Designing an antibody Fv against Vibrio DNA polymerase III subunit alpha

The target, from Vibrio DNA polymerase III subunit alpha, with residues cited unprefixed: MKEYTLDDARAVADDLSDISLFLSFTSCRENEELQVIIWERLQSQIDHLQTLLLLIKMQSALKVEQDNQALN

The starting Fv and first template, with heavy (H:) and light (L:) chains each numbered sequentially: VH: EVQLVESGGGLVQPGGSLRLSCAASGFTILVHYMHWVRQAPGKGLEWVARINAGGGSTRYADSVKGRFTISADTSKNTAYLQMNSLRAEDTAVYYCARDRDGGRMFDEGFDYWGQGTLVTVSS VL: DIQMTQSPSSLSASVGDRVTITCRASQDINLLGRNDLAWYQQKPGKAPKLLIYWGSNLQSGVPSRFSGSGSGTDFTLTISSLQPEDFATYYCQQLLKVPFTFGQGTKVEIK

The predicted pose of the binder on its target:
């Protein structure tokens, strides 16, 4: 199973930064279809980031438990 | 190793129902969008549906909207396609596929596919 | 809906030939400087295999003889030196907006 890292989460956050910059452009503000596309992708990326952060937290908790067992 | 395994295809009469399953291993469907794509005999590829299991959103092709339902059971790492009110034109091999790594803002195509399951709708 | 039109529908070529396949989108599919376009290879009885993503990026494990180019509405898949294992049907797909439509396919046959 893939181990998720903060670099994975940072890649998603970088995508969010790109989306927010694009939303400020006149070409986006004047195109309703494009606004719908960008909004849906923004929501998807927020959900994805939240999921990744949860998985990273769970992975960290499992590593602490394994390390404590090894010390015994 | 990433693997997708479809099941549930078969012969059904028009108006009937089938439920397809796509069991995923080697990754979690929480972080990859899952898609269904179909291919009628001798024809090209047609995108059918997408689910974001992490966020719960679904999208459908107009040809199946209202008749098909995509869903996921994240505890089983499995996606489903419930097909109701089946028609002859729904006859196809049905593939499940995952979106490439990360479910990123910029969709990268479908990097893993199952082997497909045949659905035949015939009187 | 975004329509994807491939050309040619089929072609015959010899081993070693340079092969080009084109794909045209009915509207611009560039998003933030990236093209939401993928190329797939499908052999009879098999699932499609991803070759190219974002119009020009080579998928891991795909031979370097495959390349993608183009932008906006016009895209090209190139096989620089056709090999016997490249017999297949090739599809482009746009991923900008639902429904994520495919081109009709291009069948590559060896003479």

All structures and outcomes here come from computation, not from measurements of binding.

Problem: In CDR-H3, the backbone of H:Gly102 hydrogen-bonds to His48, while in CDR-L1, L:Leu31 rests against Ile38 and Arg41. What does H:G102N + L:L31W do?

Solution: The variant is predicted to bind more weakly, so the template stays. It cannot be placed reliably on the target. Either larger side chain might crowd its site.

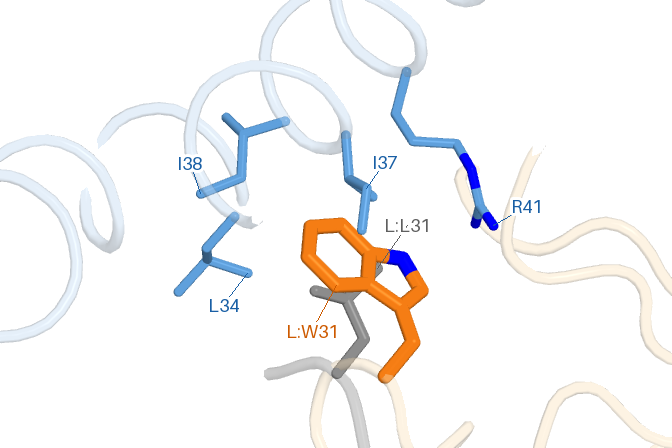
L:L31W beside Leu34, Ile37, Ile38 and Arg41, with old side chains gray, new ones orange and target residues blue. Throughout, dashed lines are the polar contacts of just the one model drawn; the text goes by what most predictions agree on, which may be fewer bonds.

Problem: H:Arg59 in CDR-H2 forms a salt bridge with Glu40. L:Lys97 in CDR-L3 forms one with Glu33 and lies against Glu33 and Ile37. How does H:R59Q + L:K97M fare?

Solution: The predicted effect is neutral, and the template is kept. Both bridges vanish, as does the packing of H:Arg104 on Ala11, but L:Met97 preserves the lysine's packing. These charge pairs seem dispensable, perhaps because water competes for them.

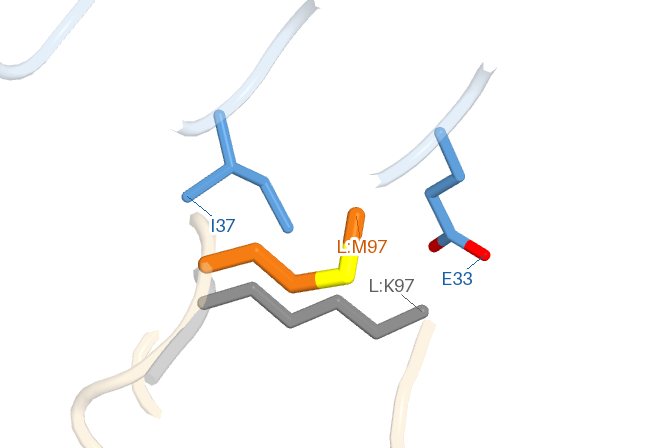
L:K97M with Glu33 and Ile37.

Problem: L:Leu31 sits against Ile38 and Arg41, and the backbone of L:Leu95 in CDR-L3 hydrogen-bonds to Arg41. What follows from L:L31E + L:L95I?

Solution: The modelled interface deteriorates, and the variant is dropped. No dependable pose emerges. Glutamate may be costly beside nonpolar Ile38, or the branched isoleucine may disturb its loop's backbone.

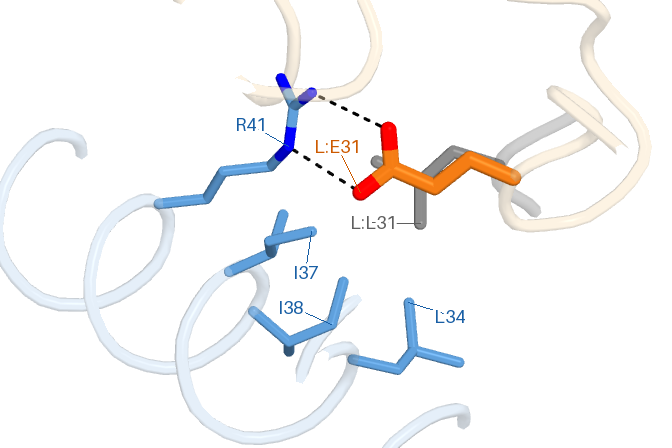
L:L31E among Leu34, Ile37, Ile38 and Arg41.

Problem: H:Phe27 in CDR-H1 only grazes Met1, while L:Leu31 contacts Ile38 and Arg41. What happens with tyrosine at both, in H:F27Y + L:L31Y?

Solution: Weaker binding is predicted, with an uncertain pose, and the template stands. Tryptophan, glutamate and tyrosine at L:31 have all accompanied a setback, suggesting that leucine fits well, although each came with another replacement.

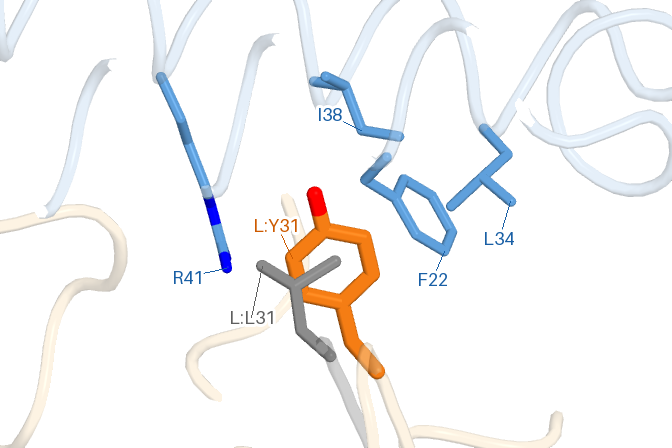
L:L31Y near Phe22, Leu34, Ile38 and Arg41.

Problem: H:Gly102 bonds to His48 through its backbone. L:Leu96 in CDR-L3 does likewise with Arg41 and also leans on Ile37. What is the effect of H:G102Q + L:L96G?

Solution: The predicted effect is strongly negative, so neither replacement is kept. There is no trustworthy pose to inspect. Glycine at L:96 removes a nonpolar side chain and may loosen the loop, while H:102 may have little room for either amide tried.

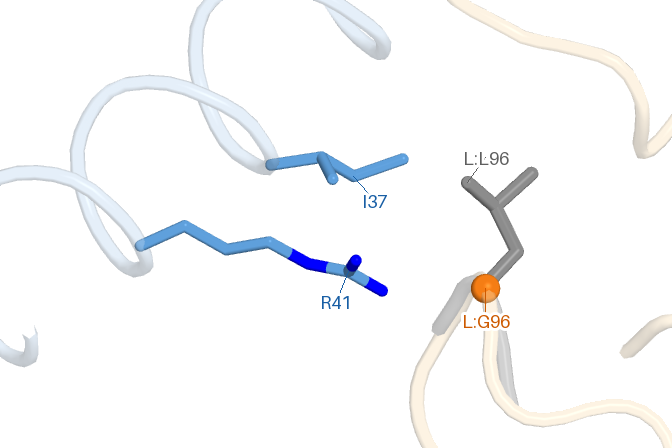
L:L96G with Ile37 and Arg41, the variant overlaid on the earlier design's pose.

Problem: H:Asn52 in CDR-H2 just brushes Asp47, and H:Asp107 in CDR-H3 just brushes Arg41. What does H:N52K + H:D107T change?

Solution: This variant is predicted to bind more tightly and becomes the template. Both new residues make only faint contact, H:Lys52 with Asp47, His48 and Thr51, and H:Thr107 with Arg41. Elsewhere, H:Leu30 settles against Thr51, and H:Arg104 trades packing on Ala11 for a backbone hydrogen bond to Gln45. Added positive charge may suit this acidic target, but the direct contacts explain little.

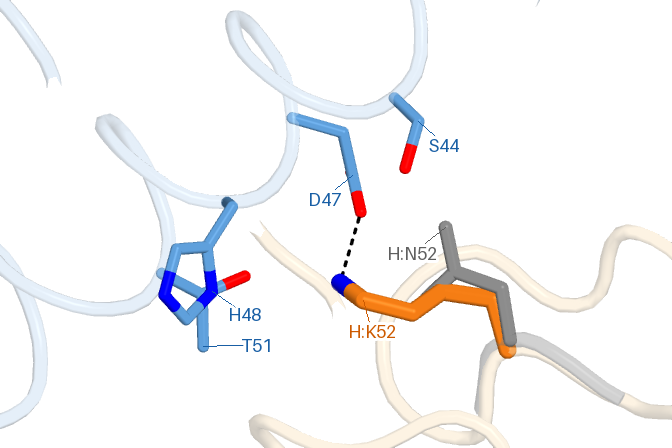
H:N52K with Ser44, Asp47, His48 and Thr51.

Problem: H:Gly54 in CDR-H2 has no lasting target contact, and H:Phe106 in CDR-H3 scarcely reaches Arg41. How does H:G54R + H:F106E compare?

Solution: Predicted binding is about the same, leaving the template in place. H:Arg54 forms a salt bridge with Asp47, hydrogen-bonds to Gln50 and lies along Gln50 and Thr51, while L:Leu31 gains Phe22. However, H:Glu106 finds no steady partner, and H:Met105 loses its backbone bond to Arg41. Gains and losses may cancel.

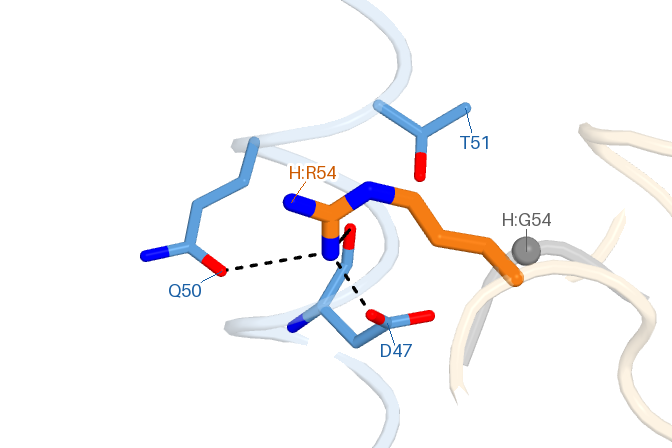
H:G54R with Asp47, Gln50 and Thr51.

Problem: Neither H:Gly54 nor L:Asn30 in CDR-L1 touches the target consistently. What comes of H:G54S + L:N30Y?

Solution: The modelled interface improves, and both replacements enter the template. H:Ser54 hydrogen-bonds to Asp47 and sits against Thr51, whereas L:Tyr30 makes no steady contact. H:Arg104 now packs against Ala11 and Val12 and bonds to the Ala11 backbone, though its own backbone bond to Gln45 and that of H:Met105 to Arg41 disappear. A small hydroxyl plausibly suits Asp47, but the tyrosine could contribute indirectly.

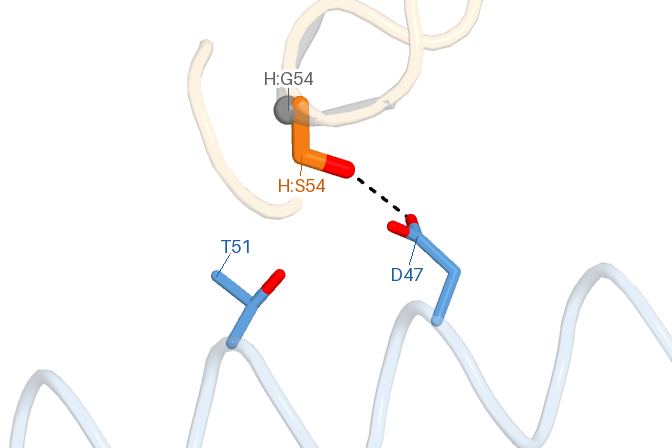
H:G54S with Asp47 and Thr51.

Problem: In CDR-H3, H:Met105 lies against Asp15, Ile19 and Gln45, with a backbone hydrogen bond to Gln45. H:Thr107 hardly touches Arg41. What results from H:M105S + H:T107W?

Solution: The predicted effect is positive, making this the new template. H:Ser105 only skims Gln45, but H:Trp107 spreads across Arg41, Ser44 and Gln45. H:Asp101 gains a salt bridge with Lys2, and H:Arg104 shifts onto Asp14 and Asp15, losing its Ala11 hydrogen bond and Val12 contact. H:Gly102 gives up its bond to His48. The broad indole probably covers this helix face well, with serine perhaps making room.

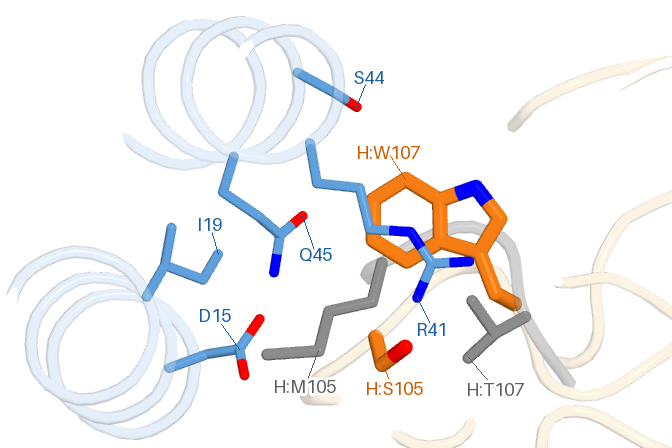
H:M105S + H:T107W with Asp15, Ile19, Arg41, Ser44 and Gln45.

Problem: H:Gly55 in CDR-H2 lightly touches Asp47, and H:Gly103 in CDR-H3 lightly touches Asp8, Ala11 and Val12. What does H:G55Q + H:G103A bring?

Solution: The modelled interface is essentially unchanged in quality, so the template remains. H:Gln55 rests on Asp47, while H:Ala103 has no steady contact. H:Leu30 loses its packing on Leu55 and H:Ser54 its packing on Thr51, which may offset the gain.

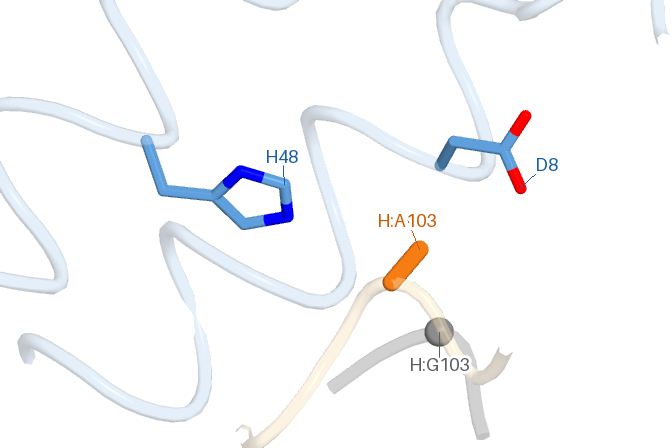
H:G103A with Asp8 and His48.

Problem: H:Val31 in CDR-H1 nestles against Tyr4, and L:Lys97 pairs with Glu33 while touching Ile37. How does H:V31F + L:K97R turn out?

Solution: The variant is predicted to bind much more weakly and is set aside. Its pose is too uncertain to interpret. Since arginine keeps the charge and L:97 has already tolerated methionine, crowding by phenylalanine is the likelier cause, though it is not tested alone.

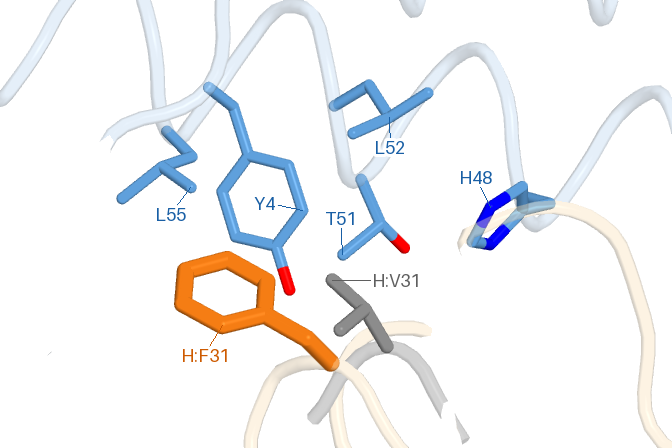
H:V31F among Tyr4, His48, Thr51, Leu52 and Leu55.

Problem: H:Tyr33 in CDR-H1 hydrogen-bonds to Ser44, and L:Leu32 in CDR-L1 contacts Ile19, Phe22 and Ile38. What happens with H:Y33K + L:L32I?

Solution: The modelled interface deteriorates sharply, and the template is retained. H:Lys33 merely brushes Ser44, while L:Ile32 keeps the leucine's partners and adds Asp18. H:Lys52 gains packing on Ser44 and Asp47, and H:Gly103 a backbone bond to His48. The bridge from H:Asp101 to Lys2 is lost, along with the packing of H:Leu30 on Leu55 and H:Arg104 on Asp14. A charge at H:33 may unsettle the surrounding loops.

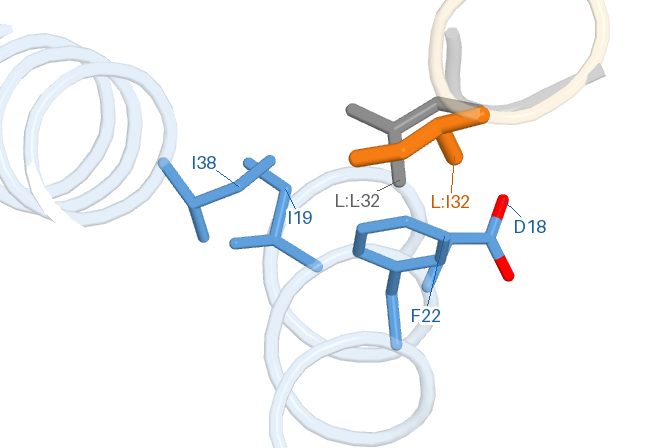
L:L32I with Asp18, Ile19, Phe22 and Ile38.

Problem: H:Tyr33 bonds to Ser44, while L:Leu96 touches Ile37 and bonds to Arg41 through its backbone. What is the result of H:Y33Q + L:L96I?

Solution: Little changes in predicted binding, and the template stays. H:Gln33 barely reaches Ser44, L:Ile96 keeps the Arg41 bond without the Ile37 packing, and H:Arg104 loses its bridge to Asp15. The Ser44 bond thus seems dispensable, so its loss alone is unlikely to explain the previous outcome.

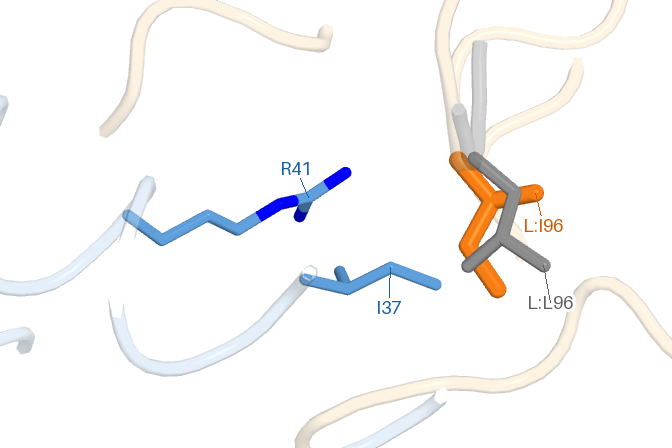
L:L96I with Ile37 and Arg41.

Problem: H:Phe27 makes glancing contact with Met1, and L:Lys97 bridges to Glu33 and lies against Ile37. What does H:F27R + L:K97E do?

Solution: The predicted effect is negative, so the variant is discarded. H:Arg27 presses against Lys2, and L:Glu97 keeps the Ile37 contact but sits close to Glu33. Both put like charges together, which probably costs more than simply removing a salt bridge.

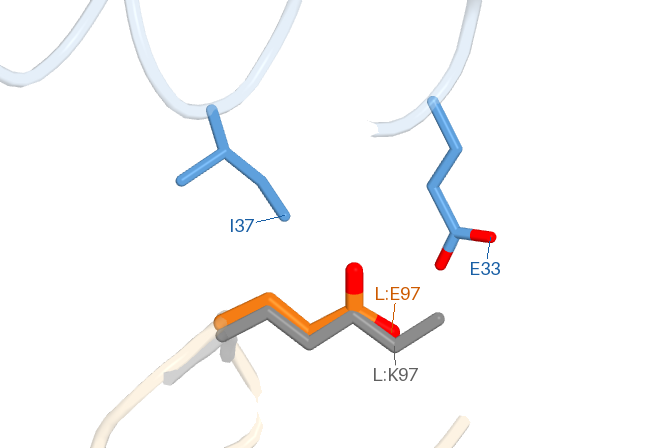
L:K97E with Glu33 and Ile37.

Problem: H:Ser105 skims Gln45, and H:Trp107 covers Arg41, Ser44 and Gln45. How does H:S105H + H:W107Q fare?

Solution: The model predicts weaker binding, and the template is unchanged. H:His105 touches and hydrogen-bonds to Asp15, and H:Phe106 moves against Arg41, but H:Gln107 makes no lasting contact. H:Arg104 loses its bridges to Asp15 and Asp18 and its packing on Asp14. Lost indole packing and competition for Asp15 are both plausible causes.

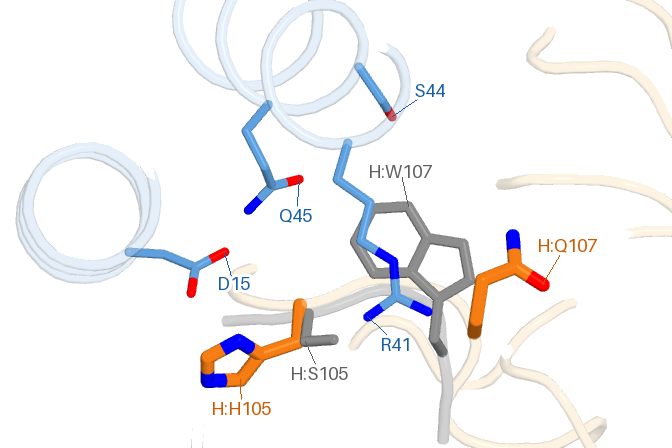
H:S105H + H:W107Q with Asp15, Arg41, Ser44 and Gln45.

The best design overall is the last template, which differs from the start by H:N52K + H:G54S + H:M105S + H:D107W + L:N30Y. It is predicted to bind far more tightly than the starting Fv, with moderate confidence in the modelled interface.

Its sequence: VH: EVQLVESGGGLVQPGGSLRLSCAASGFTILVHYMHWVRQAPGKGLEWVARIKASGGSTRYADSVKGRFTISADTSKNTAYLQMNSLRAEDTAVYYCARDRDGGRSFWEGFDYWGQGTLVTVSS VL: DIQMTQSPSSLSASVGDRVTITCRASQDIYLLGRNDLAWYQQKPGKAPKLLIYWGSNLQSGVPSRFSGSGSGTDFTLTISSLQPEDFATYYCQQLLKVPFTFGQGTKVEIK

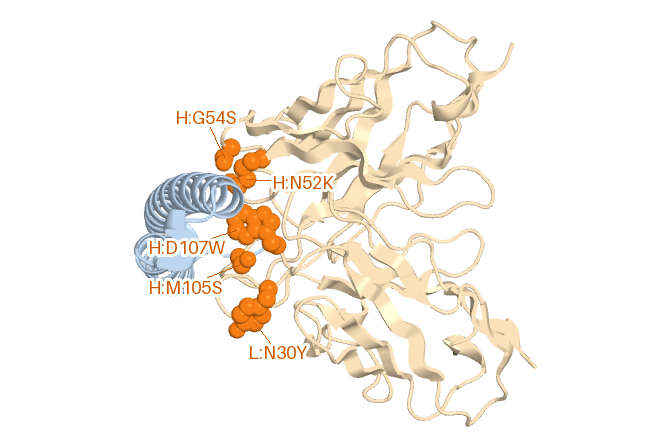
The whole final complex, with the target pale blue, the binder pale orange and side chains that differ from the start as orange spheres.

The predictions favor a broad aromatic at H:107 over Arg41, Ser44 and Gln45, alongside a small residue at H:105. They favor leucines at L:31 and L:32 against the nonpolar patch of Ile19, Phe22 and Ile38, and compact aliphatic residues at H:30, against Thr51 and Leu55, and H:31, against Tyr4. Arg41 is held by L:Asp36 and the backbones of L:Leu95 and L:Leu96.

Acidic target sites are met by positive or hydrogen-bonding side chains: H:Lys52 and H:Ser54 at Asp47, and H:Arg104 at Asp15 and Asp18. The salt bridges from H:Arg59 and L:Lys97 appear less important.

Because replacements come in pairs, individual blame remains an inference. With that caveat, the predictions favor avoiding aromatics at H:31 and L:31, glutamate at L:31, glycine at L:96, lysine at H:33, larger residues at H:102, and like charges beside Lys2 or Glu33.